Minibinder mutations against a Halobacteriales universal stress protein

Target sequence: MVTYLVGTDGAEASEIIATFLNDIAEPGDQVEVVNVLTNSDVDAAEAGEEALTAFEEGFEVDAEHRCRQLNRGRSPAEEMLEVADNVDADRLVTGLRQHSRTERIISGSVSQSLIKRIDRPVTLVPLPSYTVAEEPDASTEPTGE

Starting binder, 75 residues: DKRERFIKFLRLALKEFSGLEDYDDWDEIQNAAWSLLDSKEEKKKFLKAFREAAKEARKNGGYINVEEIIYRVFQ

Predicted structure:
């Protein structure tokens, strides 16, 4: 009996993470899914709700699950750590995006600062189609712009 | 009408908390209330006001000022 805490930032991440969990979660497990809003942008809030819906639709295991969008004024790392404690999560699960340089961008509300503070296993699920061979303009900067 | 439903819903949902913040319900209340707003401008004001209320409640022991949230949405 395992409690997973999933962080997601988009429908693509949700679909991939749900597919991953379909392979490892068992009946009787519990899955908490969160999308953390970092601003008051309505489009971002709607995209976050679509991400939660995508997880709900993709997750097929007969396990309890709860999806929440958090707008509590803290960073994704802070919210993930608080939720993990509140639900006694055994494992964290989030997407991994690669930046073109040496920096790594972690999808699903997990940041490098979260990794430095984590005290339980974290599963990073690679997001397969982030490889962009074009110039990094305002529309494609996943963490800076 | 939707505006009146929004105000009534929010007053009932948050006044019933009696000054105790319950973060497990906070997000469900936001989602339900947000769907009652008609305009993108009101939705943005609501996300901002609701977010700020959570930050203030964390600092002051859970108190939620629902009337301040309503005021900021419709000013």
């Amino acid at each position: 009996m395992v409690t997973y805490l999933v962080g997601t930032d988009g429908a693509e991440a949700s679909e991939i993470i749900a597919t991953f969990l379909n392979d490892i979660a068992e009946p009787g497990d519990q899955v908490e899914v969160v999308n953390v809003l970092t601003n008051s942008d309505v489009d971002a809030a709607e995209a976050g709700e679509e991400a939660l819906t995508a997880f709900e639709e993709g997750f097929e295991v007969d396990a309890e699950h709860r999806c929440r969008q958090l707008n509590r004024g803290r960073s994704p790392a802070e919210e993930m750590l608080e939720v993990a404690d509140n639900v006694d999560a055994d494992r964290l699960v989030t997407g991994l995006r690669q930046h073109s340089r040496t920096e790594r961008i972690i999808s699903g509300s997990v940041s490098q600062s979260l990794i430095k503070r984590i005290d339980r296993p974290v599963t990073l699920v690679p997001l397969p189609s982030y490889t962009v061979a074009e110039e990094p303009d305002a529309s494609t900067e996943p963490t800076g712009e | 009408d939707k505006r009146e439903r929004f105000i009534k819903f929010l007053r009932l949902a948050l006044k019933e908390f009696s000054g105790l913040e319950d973060y497990d319900d906070w997000d469900e209340i936001q989602n339900a209330a947000w769907s009652l707003l008609d305009s993108k401008e009101e939705k943005k004001k609501f996300l901002k006001a609701f977010r700020e209320a959570a930050k203030e409640a964390r600092k002051n022991g859970g108190y939620i000022n629902v009337e301040e949230i309503i005021y900021r949405v419709f000013q």

The site on the universal stress protein spanned the L37–D41 loop, an acidic helix carrying V42, D43, E46 and E49, and an arginine-rich strand and loop from R66 to R74, with E82 nearby. The binder faced it with helices 2 and 3. All structures and outcomes here came from prediction, and real binding may differ. Every mutation was made in the binder, and each variant was built on and compared with the incumbent, the best design up to that point.

1. D24->W, in helix 2, was predicted to bind far more weakly. The aspartate had formed a salt bridge with target R68, and the variant could not be placed reliably. A bulky indole probably fitted poorly beside the target's arginines.

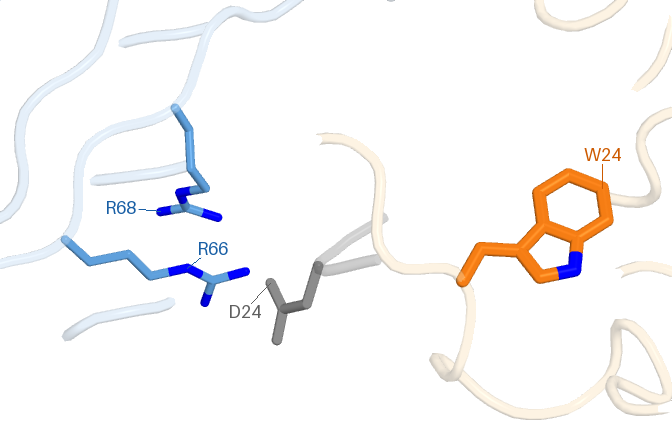
D24->W overlaid on the earlier pose near target R66 and R68, with the old side chain gray, the new one orange and target residues blue. Dashes in these pictures mark polar contacts in a single prediction; the description keeps to bonds found in a majority of the models.

2. D24->E, D27->N and E28->K, all in helix 2, ranked far lower and left the pose uncertain. The original acids had paired with target R68, R72 and R66, respectively. Neutralizing one and reversing another plausibly spoiled the charge match, though no mutation was isolated.

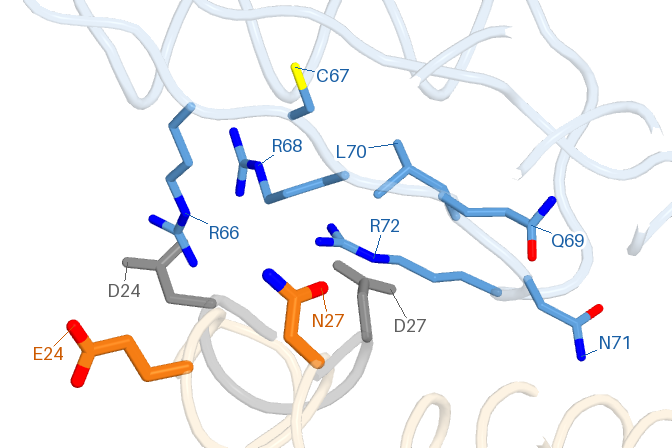
D27->N and D24->E overlaid on the earlier pose beside target R66 through R72.

3. R51->K, in helix 3, was a poorer predicted binder. The arginine had hydrogen-bonded to target N71 and the backbone of L37 and T38, while lysine merely rested against N71 and G73. The charge was unchanged, so the guanidinium's reach and hydrogen bonding seemed to matter.

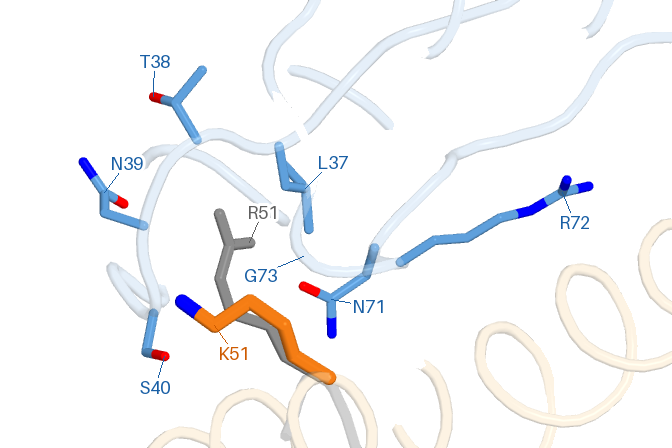
R51->K among target L37, T38, N71 and G73.

4. K2->E in helix 1, with W34->Y and L36->E in helix 2, was predicted to impair binding severely. No dependable pose emerged. Only W34 had made consistent contact, covering target A45, E46 and E49. Its smaller replacement was a suspect, but the other mutations could have disturbed the fold.

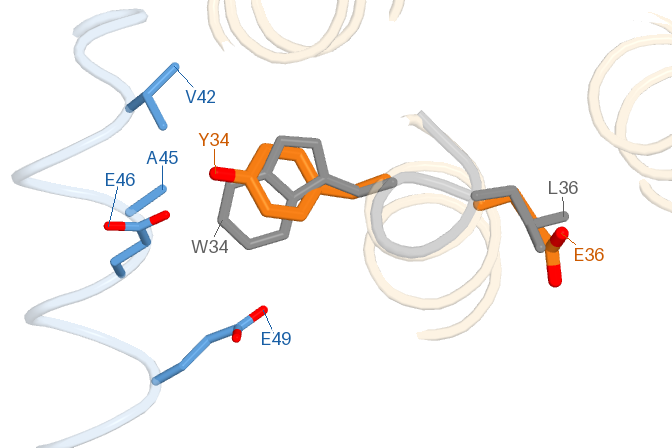
W34->Y and L36->E overlaid on the earlier pose near target V42, A45, E46 and E49.

5. K43->I, A54->Y and R58->K, along helix 3, were expected to hurt badly. The original residues had touched target V42, R72 and R74, respectively, and R58 had also hydrogen-bonded to the R72 backbone. Tyrosine may have crowded that loop, but without a trustworthy pose the cause remained open.

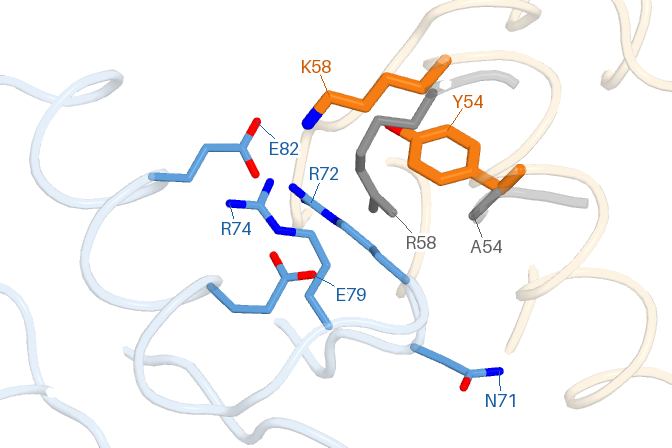
R58->K and A54->Y overlaid on the earlier pose near target R72, R74 and E82.

6. K55->R with R58->Q, both in helix 3, ranked lower. R55 only grazed target R72 and G73, where lysine had rested on G73. Q58 gave up the hydrogen bond to the target's R72 backbone and the contact with R74, and binder R51 lost its bonds to the L37 and T38 backbone. These losses apparently outweighed any relief from removing a positive charge near target R74.

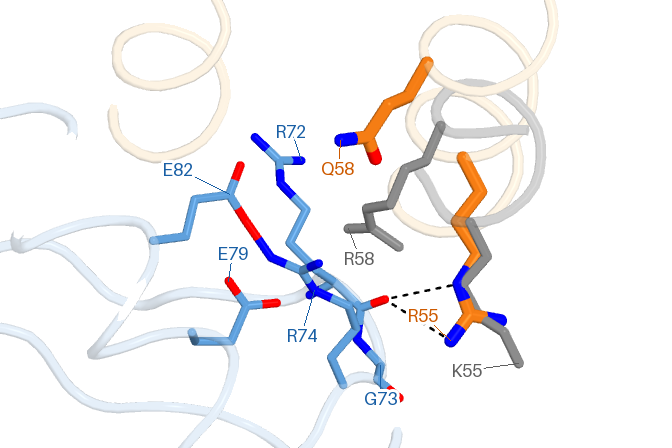
R58->Q and K55->R beside target R72, G73, R74 and E82.

7. K40->F, in helix 3, made a much poorer predicted binder, with no reliable placement. The lysine had lain against target V42 and formed a salt bridge with D43. Phenylalanine could supply only the nonpolar contact, suggesting that this acidic patch needed a positive partner.

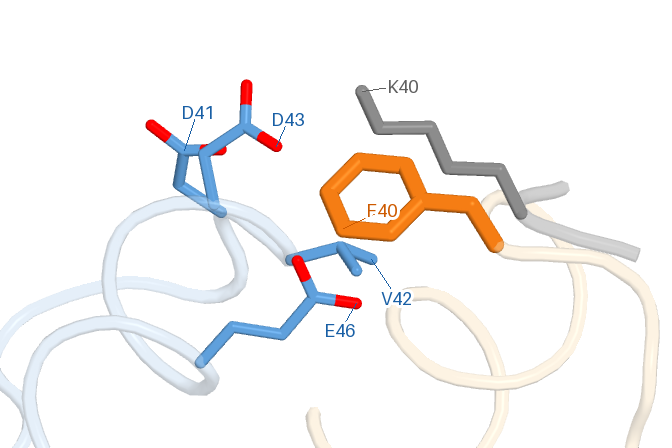
K40->F overlaid on the earlier pose near target V42, D43 and E46.

8. Y23->D and N31->H in helix 2, with R58->Q in helix 3, were predicted to bind more weakly. Y23 had leaned on target R72, N31 had brushed E49, and R58 had held the R72 backbone. The new pose was uncertain. R58->Q had now appeared in two lower-ranked variants, though never alone.

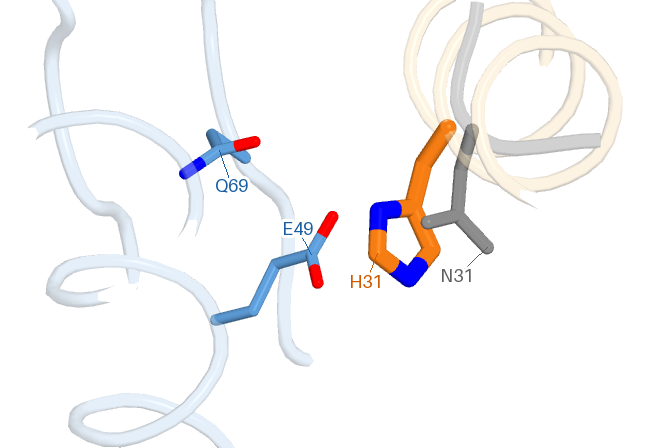
N31->H near target E49 and Q69.

9. Q30->H in helix 2 and F50->Y in helix 3 were predicted to improve binding, and this variant became the incumbent. Histidine kept glutamine's hydrogen bond to target N71, while tyrosine settled against N71, which phenylalanine had scarcely reached. Binder D27 also gained a salt bridge with target R68. Polar rings may have suited the asparagine's amide, but their contributions could not be separated.

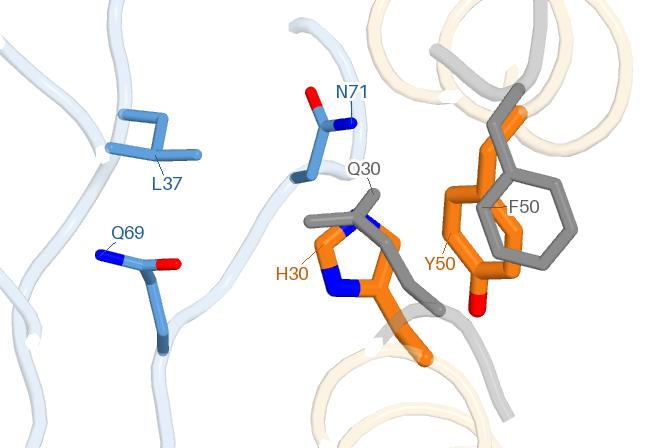
Q30->H and F50->Y around target L37, Q69 and N71.

10. A54->V, in helix 3, left predicted binding about the same and was not kept. Valine lay against target R72, as alanine had. Binder R51 traded its contacts with target T38 for a hydrogen bond to S40, perhaps an even exchange.

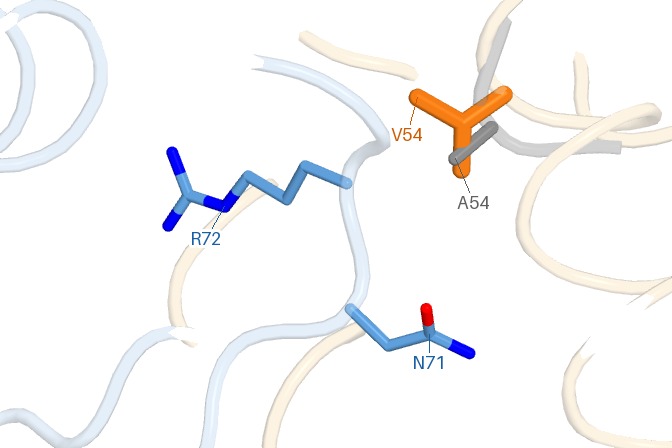
A54->V beside target N71 and R72.

11. Y23->L in helix 2, with K40->R and K55->M in helix 3, was predicted to bind more tightly, and all three were carried forward. R40 kept the contacts with target V42 and D43 and added a salt bridge to E46. M55 rested on target G73 without lysine's charge, while L23 touched R72 more lightly than tyrosine had. The added bridge and reduced charge near the basic loop were both plausible, unproven explanations.

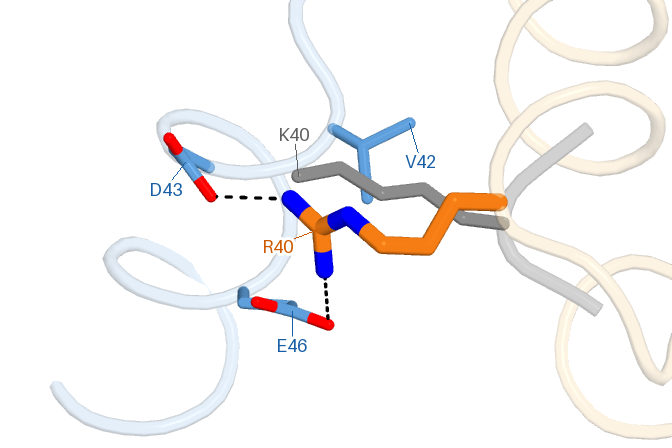
K40->R facing target V42, D43 and E46.

12. D24->G in helix 2, with K48->L and A54->Q in helix 3, ranked far lower. Glycine lost the salt bridges to target R68 and R72 and may have loosened the helix. L48, like lysine, only skimmed target S40. Q54 gained a hydrogen bond to the target's N71 backbone, but binder L47 lost its backbone bond to N71, and binder R51 its bond to target L37.

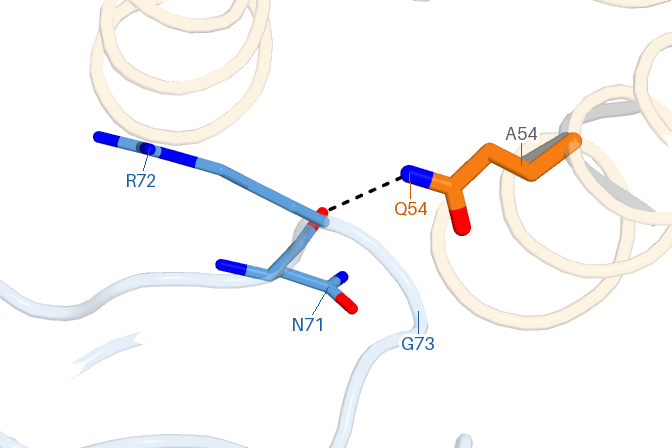
A54->Q near target N71, R72 and G73, with the old binder overlaid on the new pose.

13. R51->A and A54->R, in helix 3, were expected to weaken binding greatly, and the pose was unresolved. Alanine could not replace arginine's hydrogen bonds to target L37 and N71, while R54 put a large positive group where alanine had met target R72. Either could have been responsible.

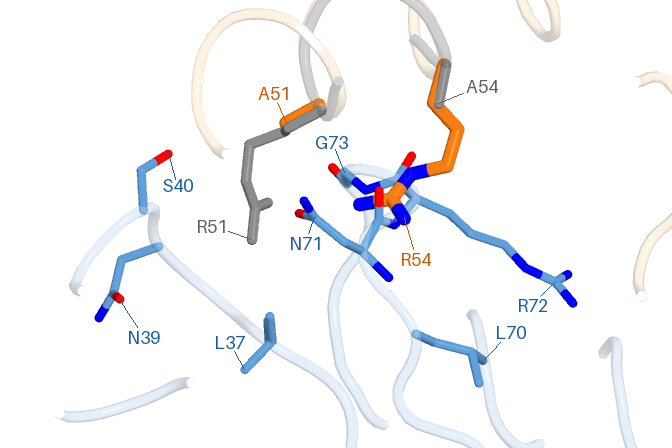
R51->A and A54->R overlaid on the earlier pose near target L37, N71 and R72.

14. K44->R, in helix 3, made no appreciable difference to the ranking and was dropped. Arginine lay against target V42, where lysine had only brushed S40 and V42. The closer contact brought no new salt bridge and apparently added little.

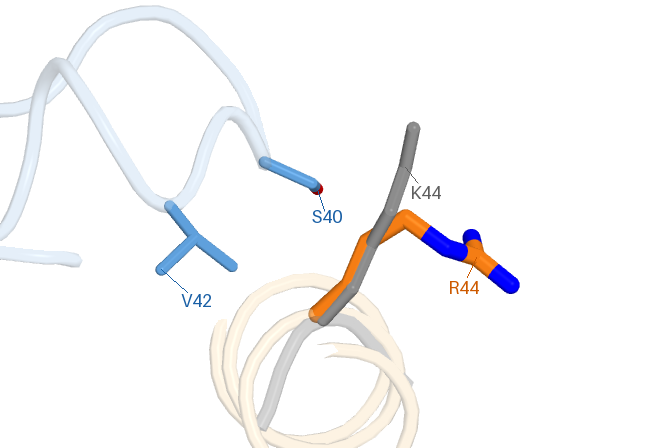
K44->R near target S40 and V42.

15. D24->S, in helix 2, ranked level with the incumbent, which stayed. Serine lost the salt bridges to target R68 and R72, retaining only faint contact. Those bridges therefore seemed dispensable here, perhaps because binder D27 served the same arginines. The earlier result with tryptophan more likely reflected bulk than lost charge.

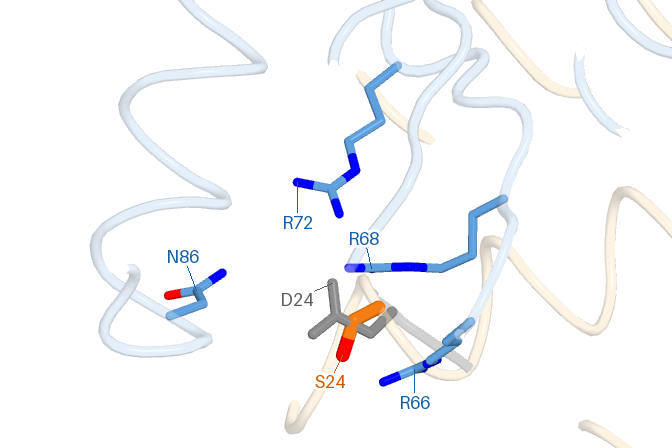
D24->S near target R66, R68 and R72.

16. K48->S, in helix 3, was expected neither to help nor to hurt, and was not adopted. A backbone hydrogen bond to target S40 replaced a glancing contact, suggesting that this side chain mattered little.

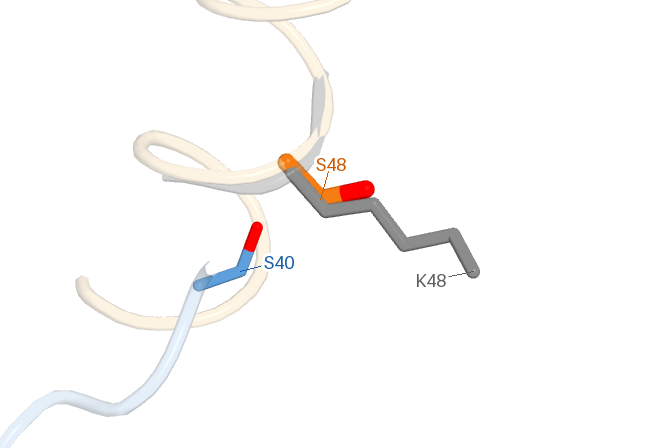
K48->S beside target S40.

17. E28->P in helix 2 with R51->K in helix 3 was a far poorer predicted binder and had no credible pose. E28 had been only lightly touching target R66, but proline tends to break helices. That may have compounded the loss of R51's hydrogen bonds, since lysine there had already ranked lower alone.

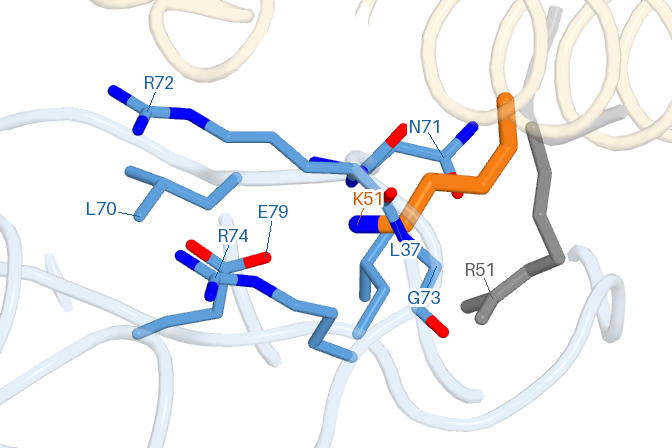
R51->K overlaid on the earlier pose near target L37, N71 and G73.

18. A54->V, in helix 3, was tried again on the newer incumbent, ranked higher and was kept. Valine again lay against target R72. Binder K44 gained contact with target S40, and binder R51 hydrogen-bonded to S40 while releasing L37 and T38. Binder R58 lost a salt bridge to target E79. The contacts did not clearly explain why a mutation neutral in variant 10 now helped.

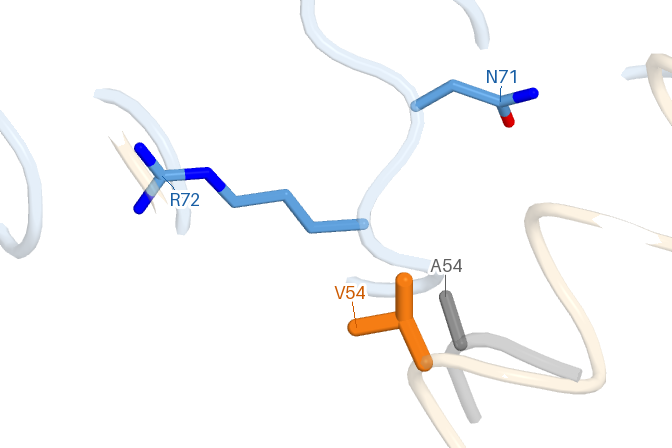
A54->V next to target N71 and R72.

Variant 18 was the best design overall and was predicted to bind far more tightly than the start, with a confidently modelled interface. It carried Y23->L, Q30->H, K40->R, F50->Y, A54->V and K55->M.

Final binder: DKRERFIKFLRLALKEFSGLEDLDDWDEIHNAAWSLLDSREEKKKFLKAYREAVMEARKNGGYINVEEIIYRVFQ

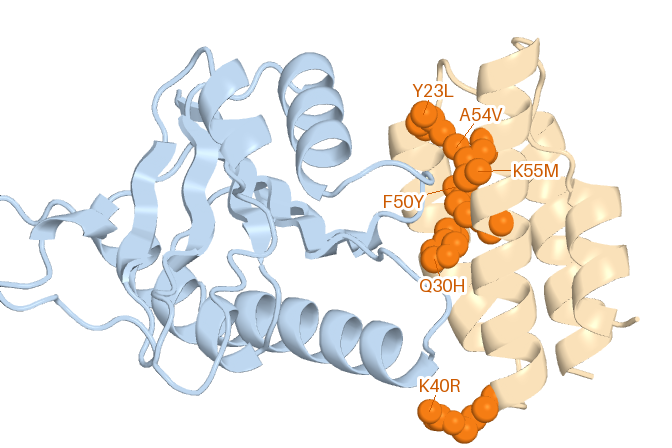
The final complex, with the target pale blue, the binder pale orange and side chains that differ from the start as orange spheres.

The predictions favored a binder matched to both charged faces of the site. Acids at binder positions 27 and 28 met target R66, R68 and R72, while position 24 accepted aspartate or serine. A positive side chain at binder position 40, finally arginine, met target D43 and E46, with binder W34 and L47 covering the surface around target V42. Arginine at binder position 51 had direct support as a hydrogen-bond donor to the target's L37–S40 loop, and the case for R58 rested on combined mutations. Binder H30 and Y50 flanked target N71, and the nonpolar V54 and M55 lay against target R72 and G73.

The predictions disfavored tryptophan at binder position 24, phenylalanine at 40 and lysine at 51. Less certainly, they argued against long or bulky residues at 54, replacing W34, and glycine or proline in helix 2. The extra contacts tried at binder positions 44 and 48 brought no expected benefit.